The target is a fibronectin type-III domain-containing protein from Cyclorrhapha, possibly just one domain of it, and the binder is a nanobody.

Target: VPSQPSNFRATDIGETAVTLQWSRPTHSSENIVHYELYWNDTYANQDHHKRISNTESYTLDGLYPDTLYYIWLAARSQRGEGATTPPIPVRTKQYGKHF

Starting nanobody: QVQLQESGGGLVQPGGSLRLSCAASGRDLNIVFSSWFRQAPGKEREFVATASENGEYIFYADSVQGRFTVSRDNAKNTVYLQMNSLKPEDTAVYYCAILVYLPKGKFYLYWGQGTQVTVSS

A model of the two together, with the target as the first chain:
């Protein structure tokens, strides 16, 4: 299975969306088929999951404003899901922060 | 199984201070994040503070910035919230939450039962 994606981070944090960036695992010879994105919604105490395409950037939308999320990512090969990144905390912005 | 026990709440006058504690039970805990939330009567639960185990991430709600401080004692698996310059608006039940790294690459967020803080003259 793949190693963890590297340099996983939030690069643009909005009111209802966050843009995430990372690099492919550097110590795996396995073909990456796609990525598994996980996040915990601390308001509802719910875990969420989305399978995303084989890219190095993704904008997660549909989030609540002013809300803390923990977000983590794993690469997937034909052998299965690899190691996850450490989770990162993201707090979405409040409405009205732009005015 | 992880259980959280908050303590340190109570009645305090405006301008006063309290220190909340959140003790985590369990063996071989790999705590990744510690967070505090609060809920006033008739209101939704709101974020107060979060801190990563390694100190890389420390965030506070705007309403408590500069007055509240999160700290931890890893040897005791205990998280603290120091609350200074308390205002009546800080009256709420305070919950601690910890994100734990579990075997097989899973993370799970555990919540405490809450402790009441009342700021009143």
């Amino acid at each position: 299975v793949p190693s963890q994606p590297s340099n996983f981070r939030a690069t643009d944090i909005g009111e209802t969306a966050v843009t995430l960036q990372w690099s492919r695992p550097t110590h795996s010879s396995e073909n990456i088929v796609h990525y598994e994105l996980y996040w915990n919604d601390t308001y509802a105490n719910q875990d969420h999951h989305k399978r995303i395409s084989n890219t190095e950037s993704y904008t997660l939308d549909g989030l609540y404003p002013d809300t803390l999320y923990y977000i983590w990512l794993a690469a997937r090969s034909q052998r299965g899901e690899g190691a996850t990144t450490p989770p990162i905390p993201v707090r979405t912005k409040q409405y009205g922060k732009h005015f | 199984q992880v259980q959280l026990q908050e303590s340190g709440g109570g009645l305090v006058q405006p301008g006063g201070s309290l220190r909340l504690s959140c003790a985590a039970s369990g063996r071989d805990l790999n705590i990744v994040f510690s967070s505090w939330f609060r809920q006033a009567p008739g209101k939704e639960r709101e974020f107060v503070a979060t801190a990563s185990e390694n100190g890389e991430y420390i965030f506070y709600a705007d309403s408590v910035q500069g007055r509240f401080t999160v700290s931890r004692d890893n040897a005791k698996n205990t998280v603290y919230l120091q609350m200074n310059s308390l205002k009546p608006e800080d009256t709420a039940v305070y919950y601690c939450a910890i994100l734990v790294y579990l075997p097989k690459g899973k993370f799970y967020l555990y919540w405490g039962q809450g402790t009441q803080v009342t700021v009143s003259s």

The site spans strands and loops. Target Y70, P87 and P89 meet the nanobody's CDRs, while T42, Y43, N45, L68 and R91 meet its framework. Numbering is sequential along each chain, not by an antibody scheme. All structures and binding effects are predictions, not measurements. Every change is in the binder and is judged against the template, the best design so far.

## Mutant 1

F33I+F59Y+L109G alters CDR1 F33 (touching target Y70, P87 and P89), CDR2 F59 (target P89) and CDR3 L109 (target N40 and T42). The variant is predicted to bind far worse. No reliable complex emerges; glycine removes a hydrophobic side chain, but no single change can be blamed.

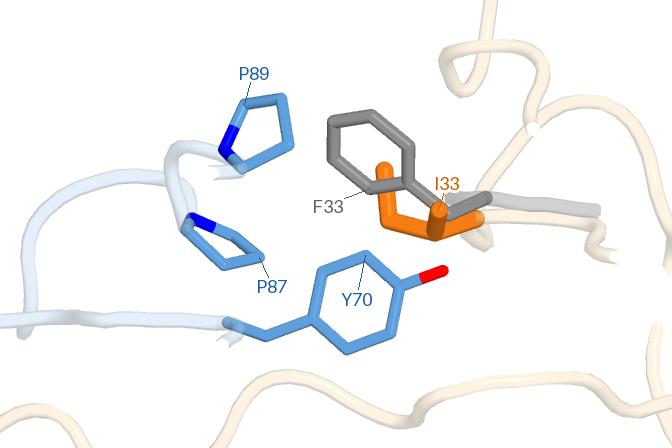
F33I, overlaid on the template's pose, with the old side chain gray, the new one orange and target Y70, P87 and P89 blue. In every panel, a dashed line is a polar contact in that particular model; the text follows the consensus of the predictions, so the two can differ.

## Mutant 2

V32P replaces a CDR1 valine resting on target P87. The predicted complex is much looser than the template's. Its placement is uncertain, perhaps because proline restricts the loop's backbone.

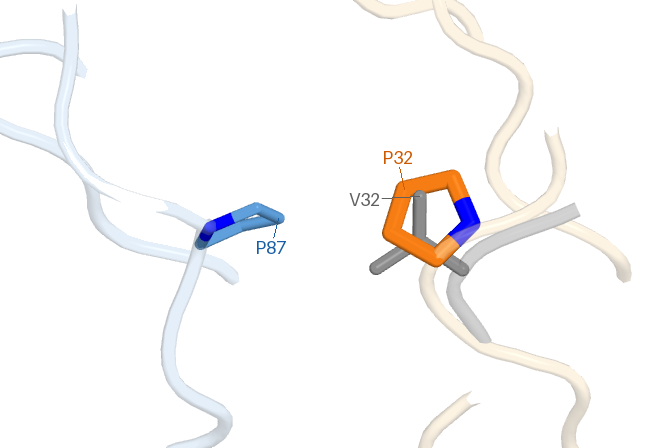
V32P beside target P87.

## Mutant 3

D28G+L99F+G105T changes CDR1 D28, which lacks lasting contact, and CDR3 L99 (against target Y70 and P87) and G105 (grazing target T84). This is likely a far poorer binder. It docks unreliably, possibly through crowding or altered loop flexibility.

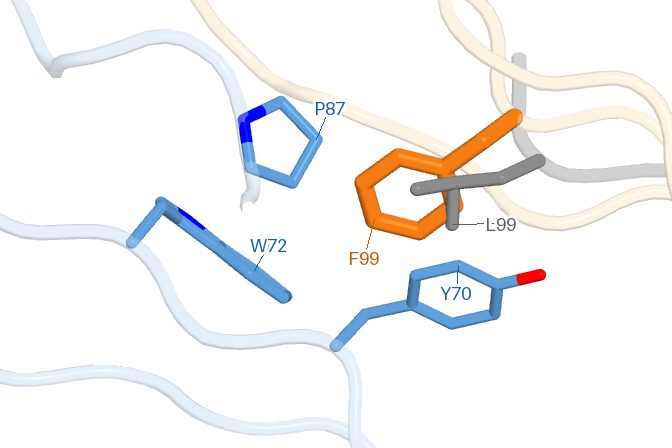
L99F with target Y70, W72 and P87.

## Mutant 4

F33I+F107Y changes F33, against target Y70, P87 and P89, and CDR3 F107, against target W72 and P87. As modeled, the pair enhances binding and becomes the template.

Both new residues keep those partners. Binder F37 and F59 gain target L68, and binder T50 exchanges its hydrogen bond to target Y70 for contact with P89. Binder E44 loses target Y43, including a hydrogen bond. The interface may settle into better hydrophobic packing, though neither change is isolated.

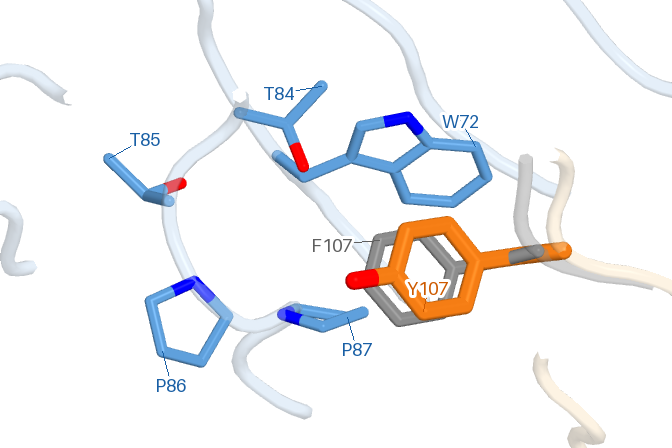
F107Y with target W72, P87 and neighboring residues.

## Mutant 5

F59L+Y107V+L109F replaces F59 (touching target L68 and P89), Y107 (target W72 and P87) and L109 (now target N40 and Y70). The computed outcome is a large loss. No dependable binding mode remains, suggesting that shape matters even among hydrophobic side chains.

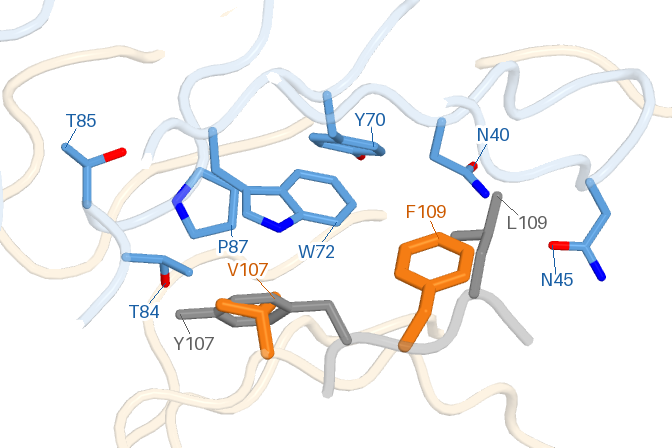
Y107V and L109F near target N40, Y70, W72 and P87.

## Mutant 6

Y57F+Y107E alters CDR2 Y57, lying on target I88 and P89, and Y107, on target W72 and P87. This binder should bind far less avidly. Its pose is unresolved. Glutamate plausibly suits a tryptophan and proline surface poorly, although the lost Y57 hydroxyl may also matter.

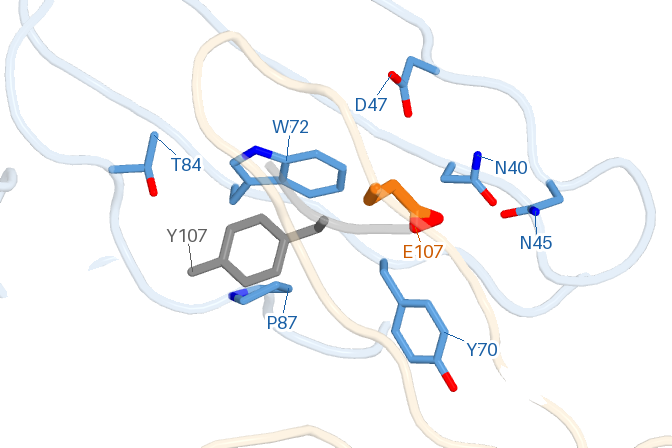
Y107E near target W72 and P87.

## Mutant 7

V32Y+T50F+F59K changes V32 (on target P87), CDR2 T50 (target P89) and F59 (target L68 and P89). The variant is predicted to bind much worse. No convincing complex forms; the added rings may crowd the prolines, and lysine brings charge near target R91.

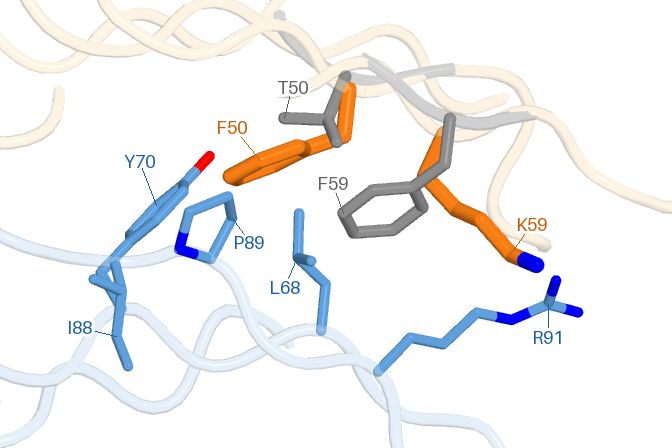
T50F and F59K, overlaid on the template's pose, near target L68, P89 and R91.

## Mutant 8

I33T replaces the isoleucine spanning target Y70, P87 and P89. The complex is likely far looser than the template's. Threonine keeps Y70 but loses both prolines, probably being too short and polar to cover them as isoleucine and phenylalanine do.

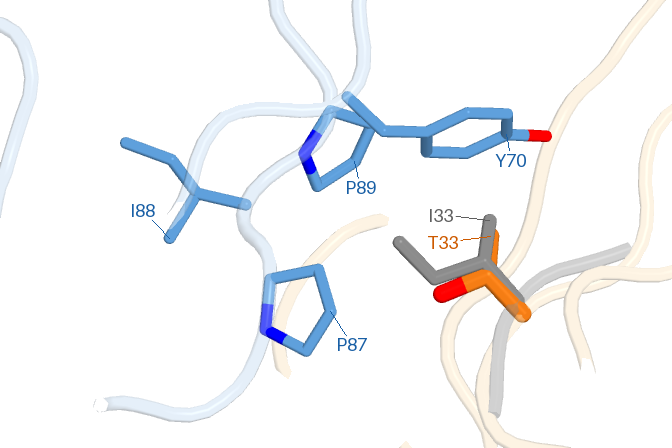
I33T with target Y70, P87 and P89.

## Mutant 9

Y57I+Y107F+L109H alters Y57 (against target I88 and P89), Y107 (target W72 and P87) and L109 (target N40 and Y70). The prediction is a much poorer binder, with no trustworthy pose. Phenylalanine already fitted position 107 in the starting design, making the other changes likelier causes.

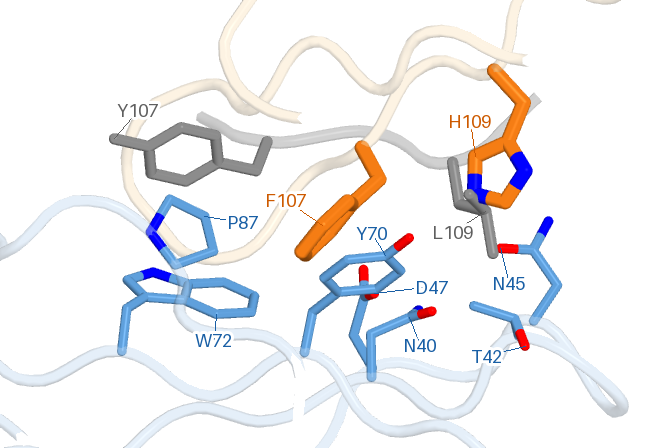
Y107F and L109H near target N40, Y70, W72 and P87.

## Mutant 10

S35M+Y57I replaces CDR1 S35, hydrogen-bonded to target Y70, and Y57, against target I88 and P89. In the model, binding is severely impaired and docking is uncertain. Methionine cannot reproduce serine's hydroxyl bond and isoleucine lacks tyrosine's flat face; either could be responsible.

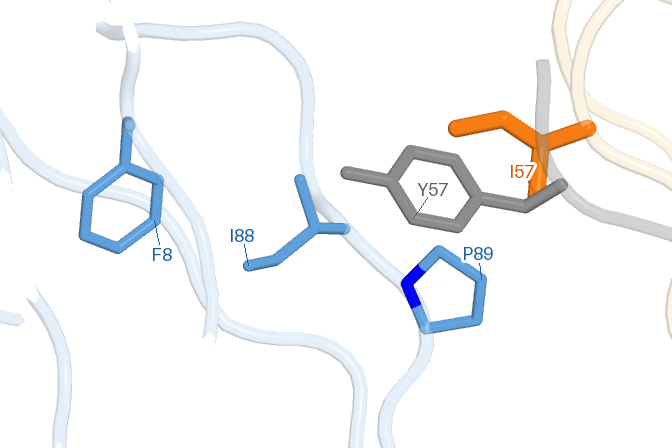
Y57I near target F8, I88 and P89.

## Mutant 11

S35G+Y57R+L109M changes S35 (bonded to target Y70), Y57 (touching target I88 and P89) and L109 (target N40 and Y70). The predicted result is a heavy loss, without a settled pose. Removing the serine hydroxyl or placing charge on a nonpolar patch may contribute.

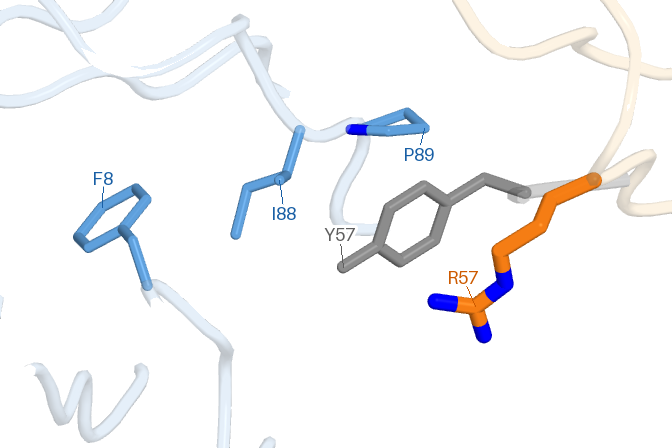
Y57R, overlaid on the template's pose, near target F8, I88 and P89.

## Mutant 12

Y101R replaces a CDR3 tyrosine with no persistent target contact. This binder should bind more avidly, and it becomes the template. Arginine also makes no lasting contact, so direct interactions do not explain the gain.

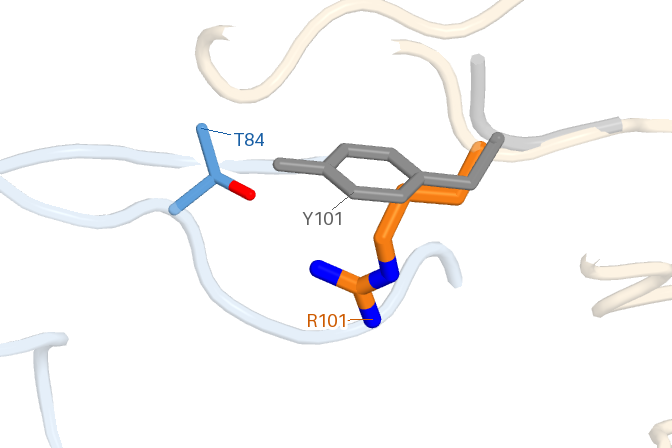
Y101R with target T84.

## Mutant 13

L99F, this time alone, replaces the leucine against target Y70 and P87. The variant is predicted to bind far worse. It has no reliable pose, suggesting that a rigid ring fits this space poorly and could suffice to explain mutant 3.

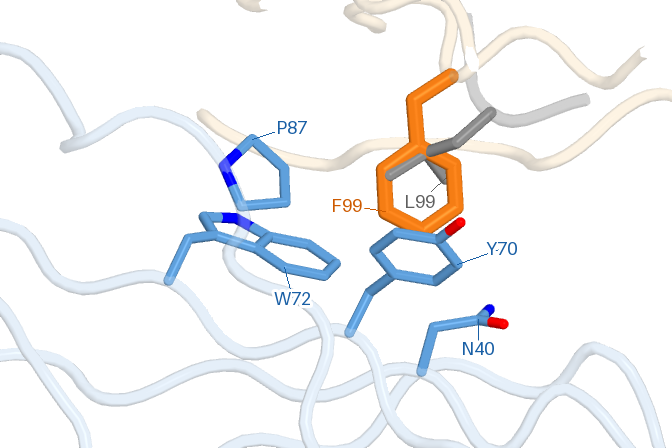
L99F with target N40, Y70, W72 and P87.

## Mutant 14

V32I lengthens the side chain on target P87 by one carbon. The modeled complex is much looser than the template's. Isoleucine still touches P87 and binder L109 gains target T42, so the contacts leave the drop unexplained.

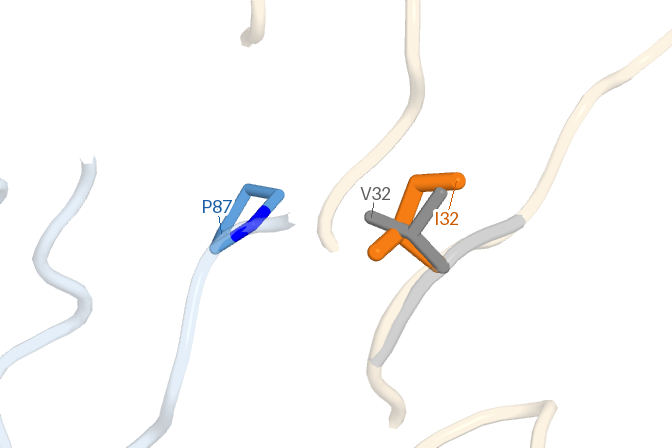
V32I beside target P87.

## Mutant 15

S52T+K104R+Y107F changes CDR2 S52 and CDR3 K104, neither in stable contact, and Y107, which lies on target W72 and P87 and, in this template, hydrogen-bonds to T84. This is likely a better binder, and all three changes carry forward.

T52 reaches target P89, R104 stays out of steady contact, and F107 keeps W72 and P87 without the hydrogen bond. Target T42 gains binder L109 and loses binder F37. Threonine's added methyl may improve coverage of P89, but its contribution is not isolated.

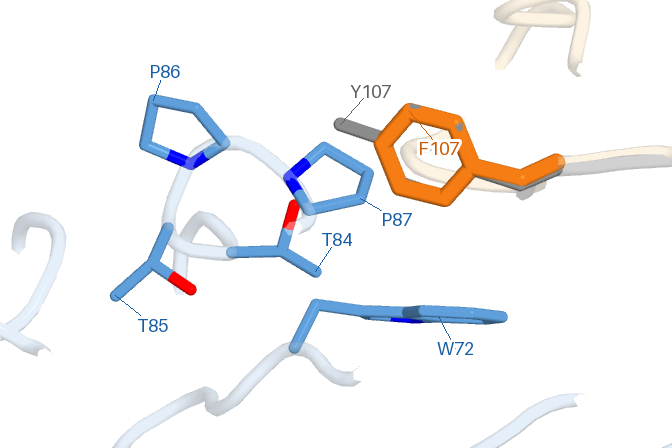
Y107F with target W72, T84 and P87.

## Mutant 16

Y57F+L109F alters Y57, on target I88 and P89, and L109, now touching target N40, T42, N45 and Y70. As modeled, the pair greatly impairs binding. The pose is indeterminate; a ring may crowd leucine's niche, though Y57F also appeared in mutant 6.

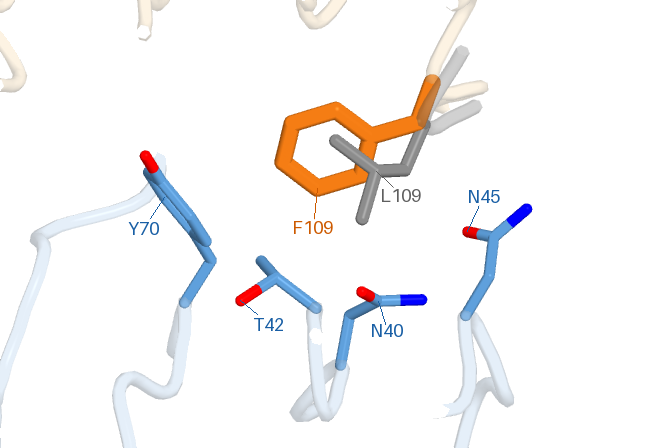
L109F with target N40, T42, N45 and Y70.

## Mutant 17

T50Y+T52Y+L99W enlarges T50 and T52, both on target P89, and L99, on target Y70 and P87. The computed outcome is a large loss.

Each keeps its partners, while Y50 adds target L68, Y52 adds I88 and W99 adds W72. Binder F37 regains target T42, and binder E44 its hydrogen bond to Y43. However, binder V32 and Y57 lose their contacts, suggesting that the bulky rings displace their neighbors.

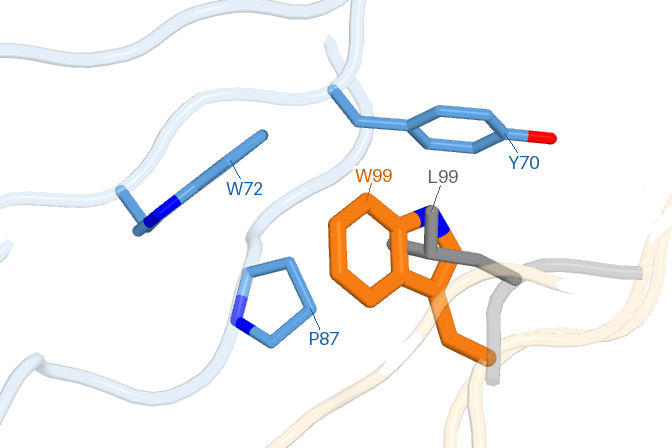
L99W with target Y70, W72 and P87.

## Mutant 18

L109Q replaces the leucine among target N40, T42, N45 and Y70. This binder should bind much less avidly. Glutamine keeps only T42, binder F59 loses target R91, and binder W111 loses T42. Despite its polar neighbors, this position apparently needs leucine's compact, nonpolar shape.

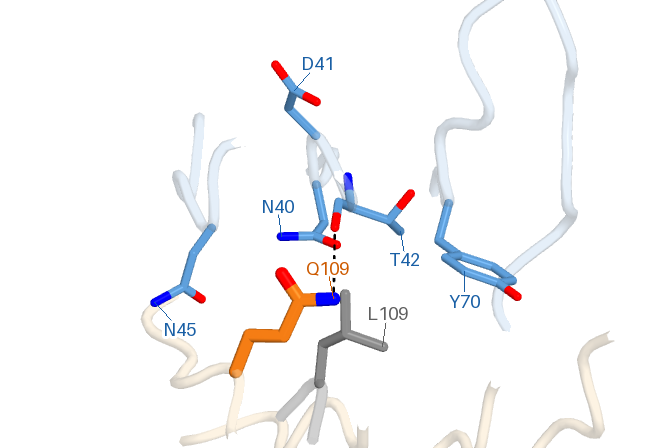
L109Q with target N40, T42, N45 and Y70.

## What the predictions favor

The best design is mutant 15, carrying F33I+S52T+Y101R+K104R, with position 107 back to phenylalanine. It is predicted to bind far better than the starting nanobody, with a confidently modeled interface.

Final nanobody: QVQLQESGGGLVQPGGSLRLSCAASGRDLNIVISSWFRQAPGKEREFVATATENGEYIFYADSVQGRFTVSRDNAKNTVYLQMNSLKPEDTAVYYCAILVRLPRGKFYLYWGQGTQVTVSS

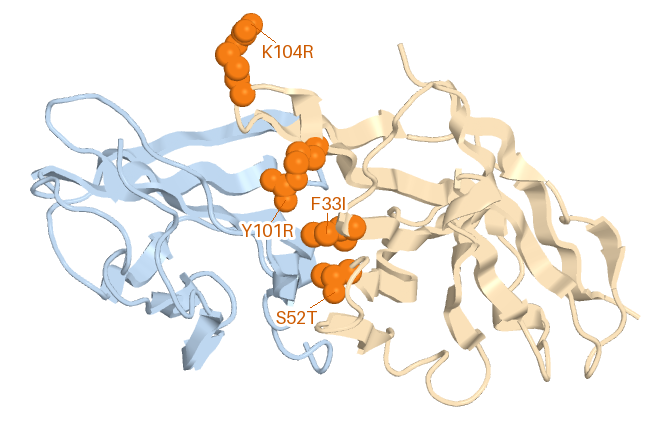
The final complex, with the target pale blue, the binder pale orange and side chains differing from the start as orange spheres.

The predictions favor closely fitted, mostly hydrophobic coverage of target Y70, P87 and P89. Single changes support binder valine at 32, isoleucine over threonine at 33, and leucine at 99 and 109. They also favor arginine at 101, for reasons unknown.

Less directly, they favor an aromatic ring at binder 107 against target W72, Y57 and F59 around target P89, small threonines at 50 and 52, and S35 hydrogen-bonded to target Y70. The unaltered framework completes the interface: binder F37 and F47 cover target L68, binder W111 touches T42, and binder R45 hydrogen-bonds to the backbone of T42 and Y43.

The changes to avoid are proline or extra bulk at binder 32, larger rings at 99, and polar replacements at 33 or 109. Combinations that place charge on the hydrophobic patch or remove the S35 hydroxyl are also disfavored.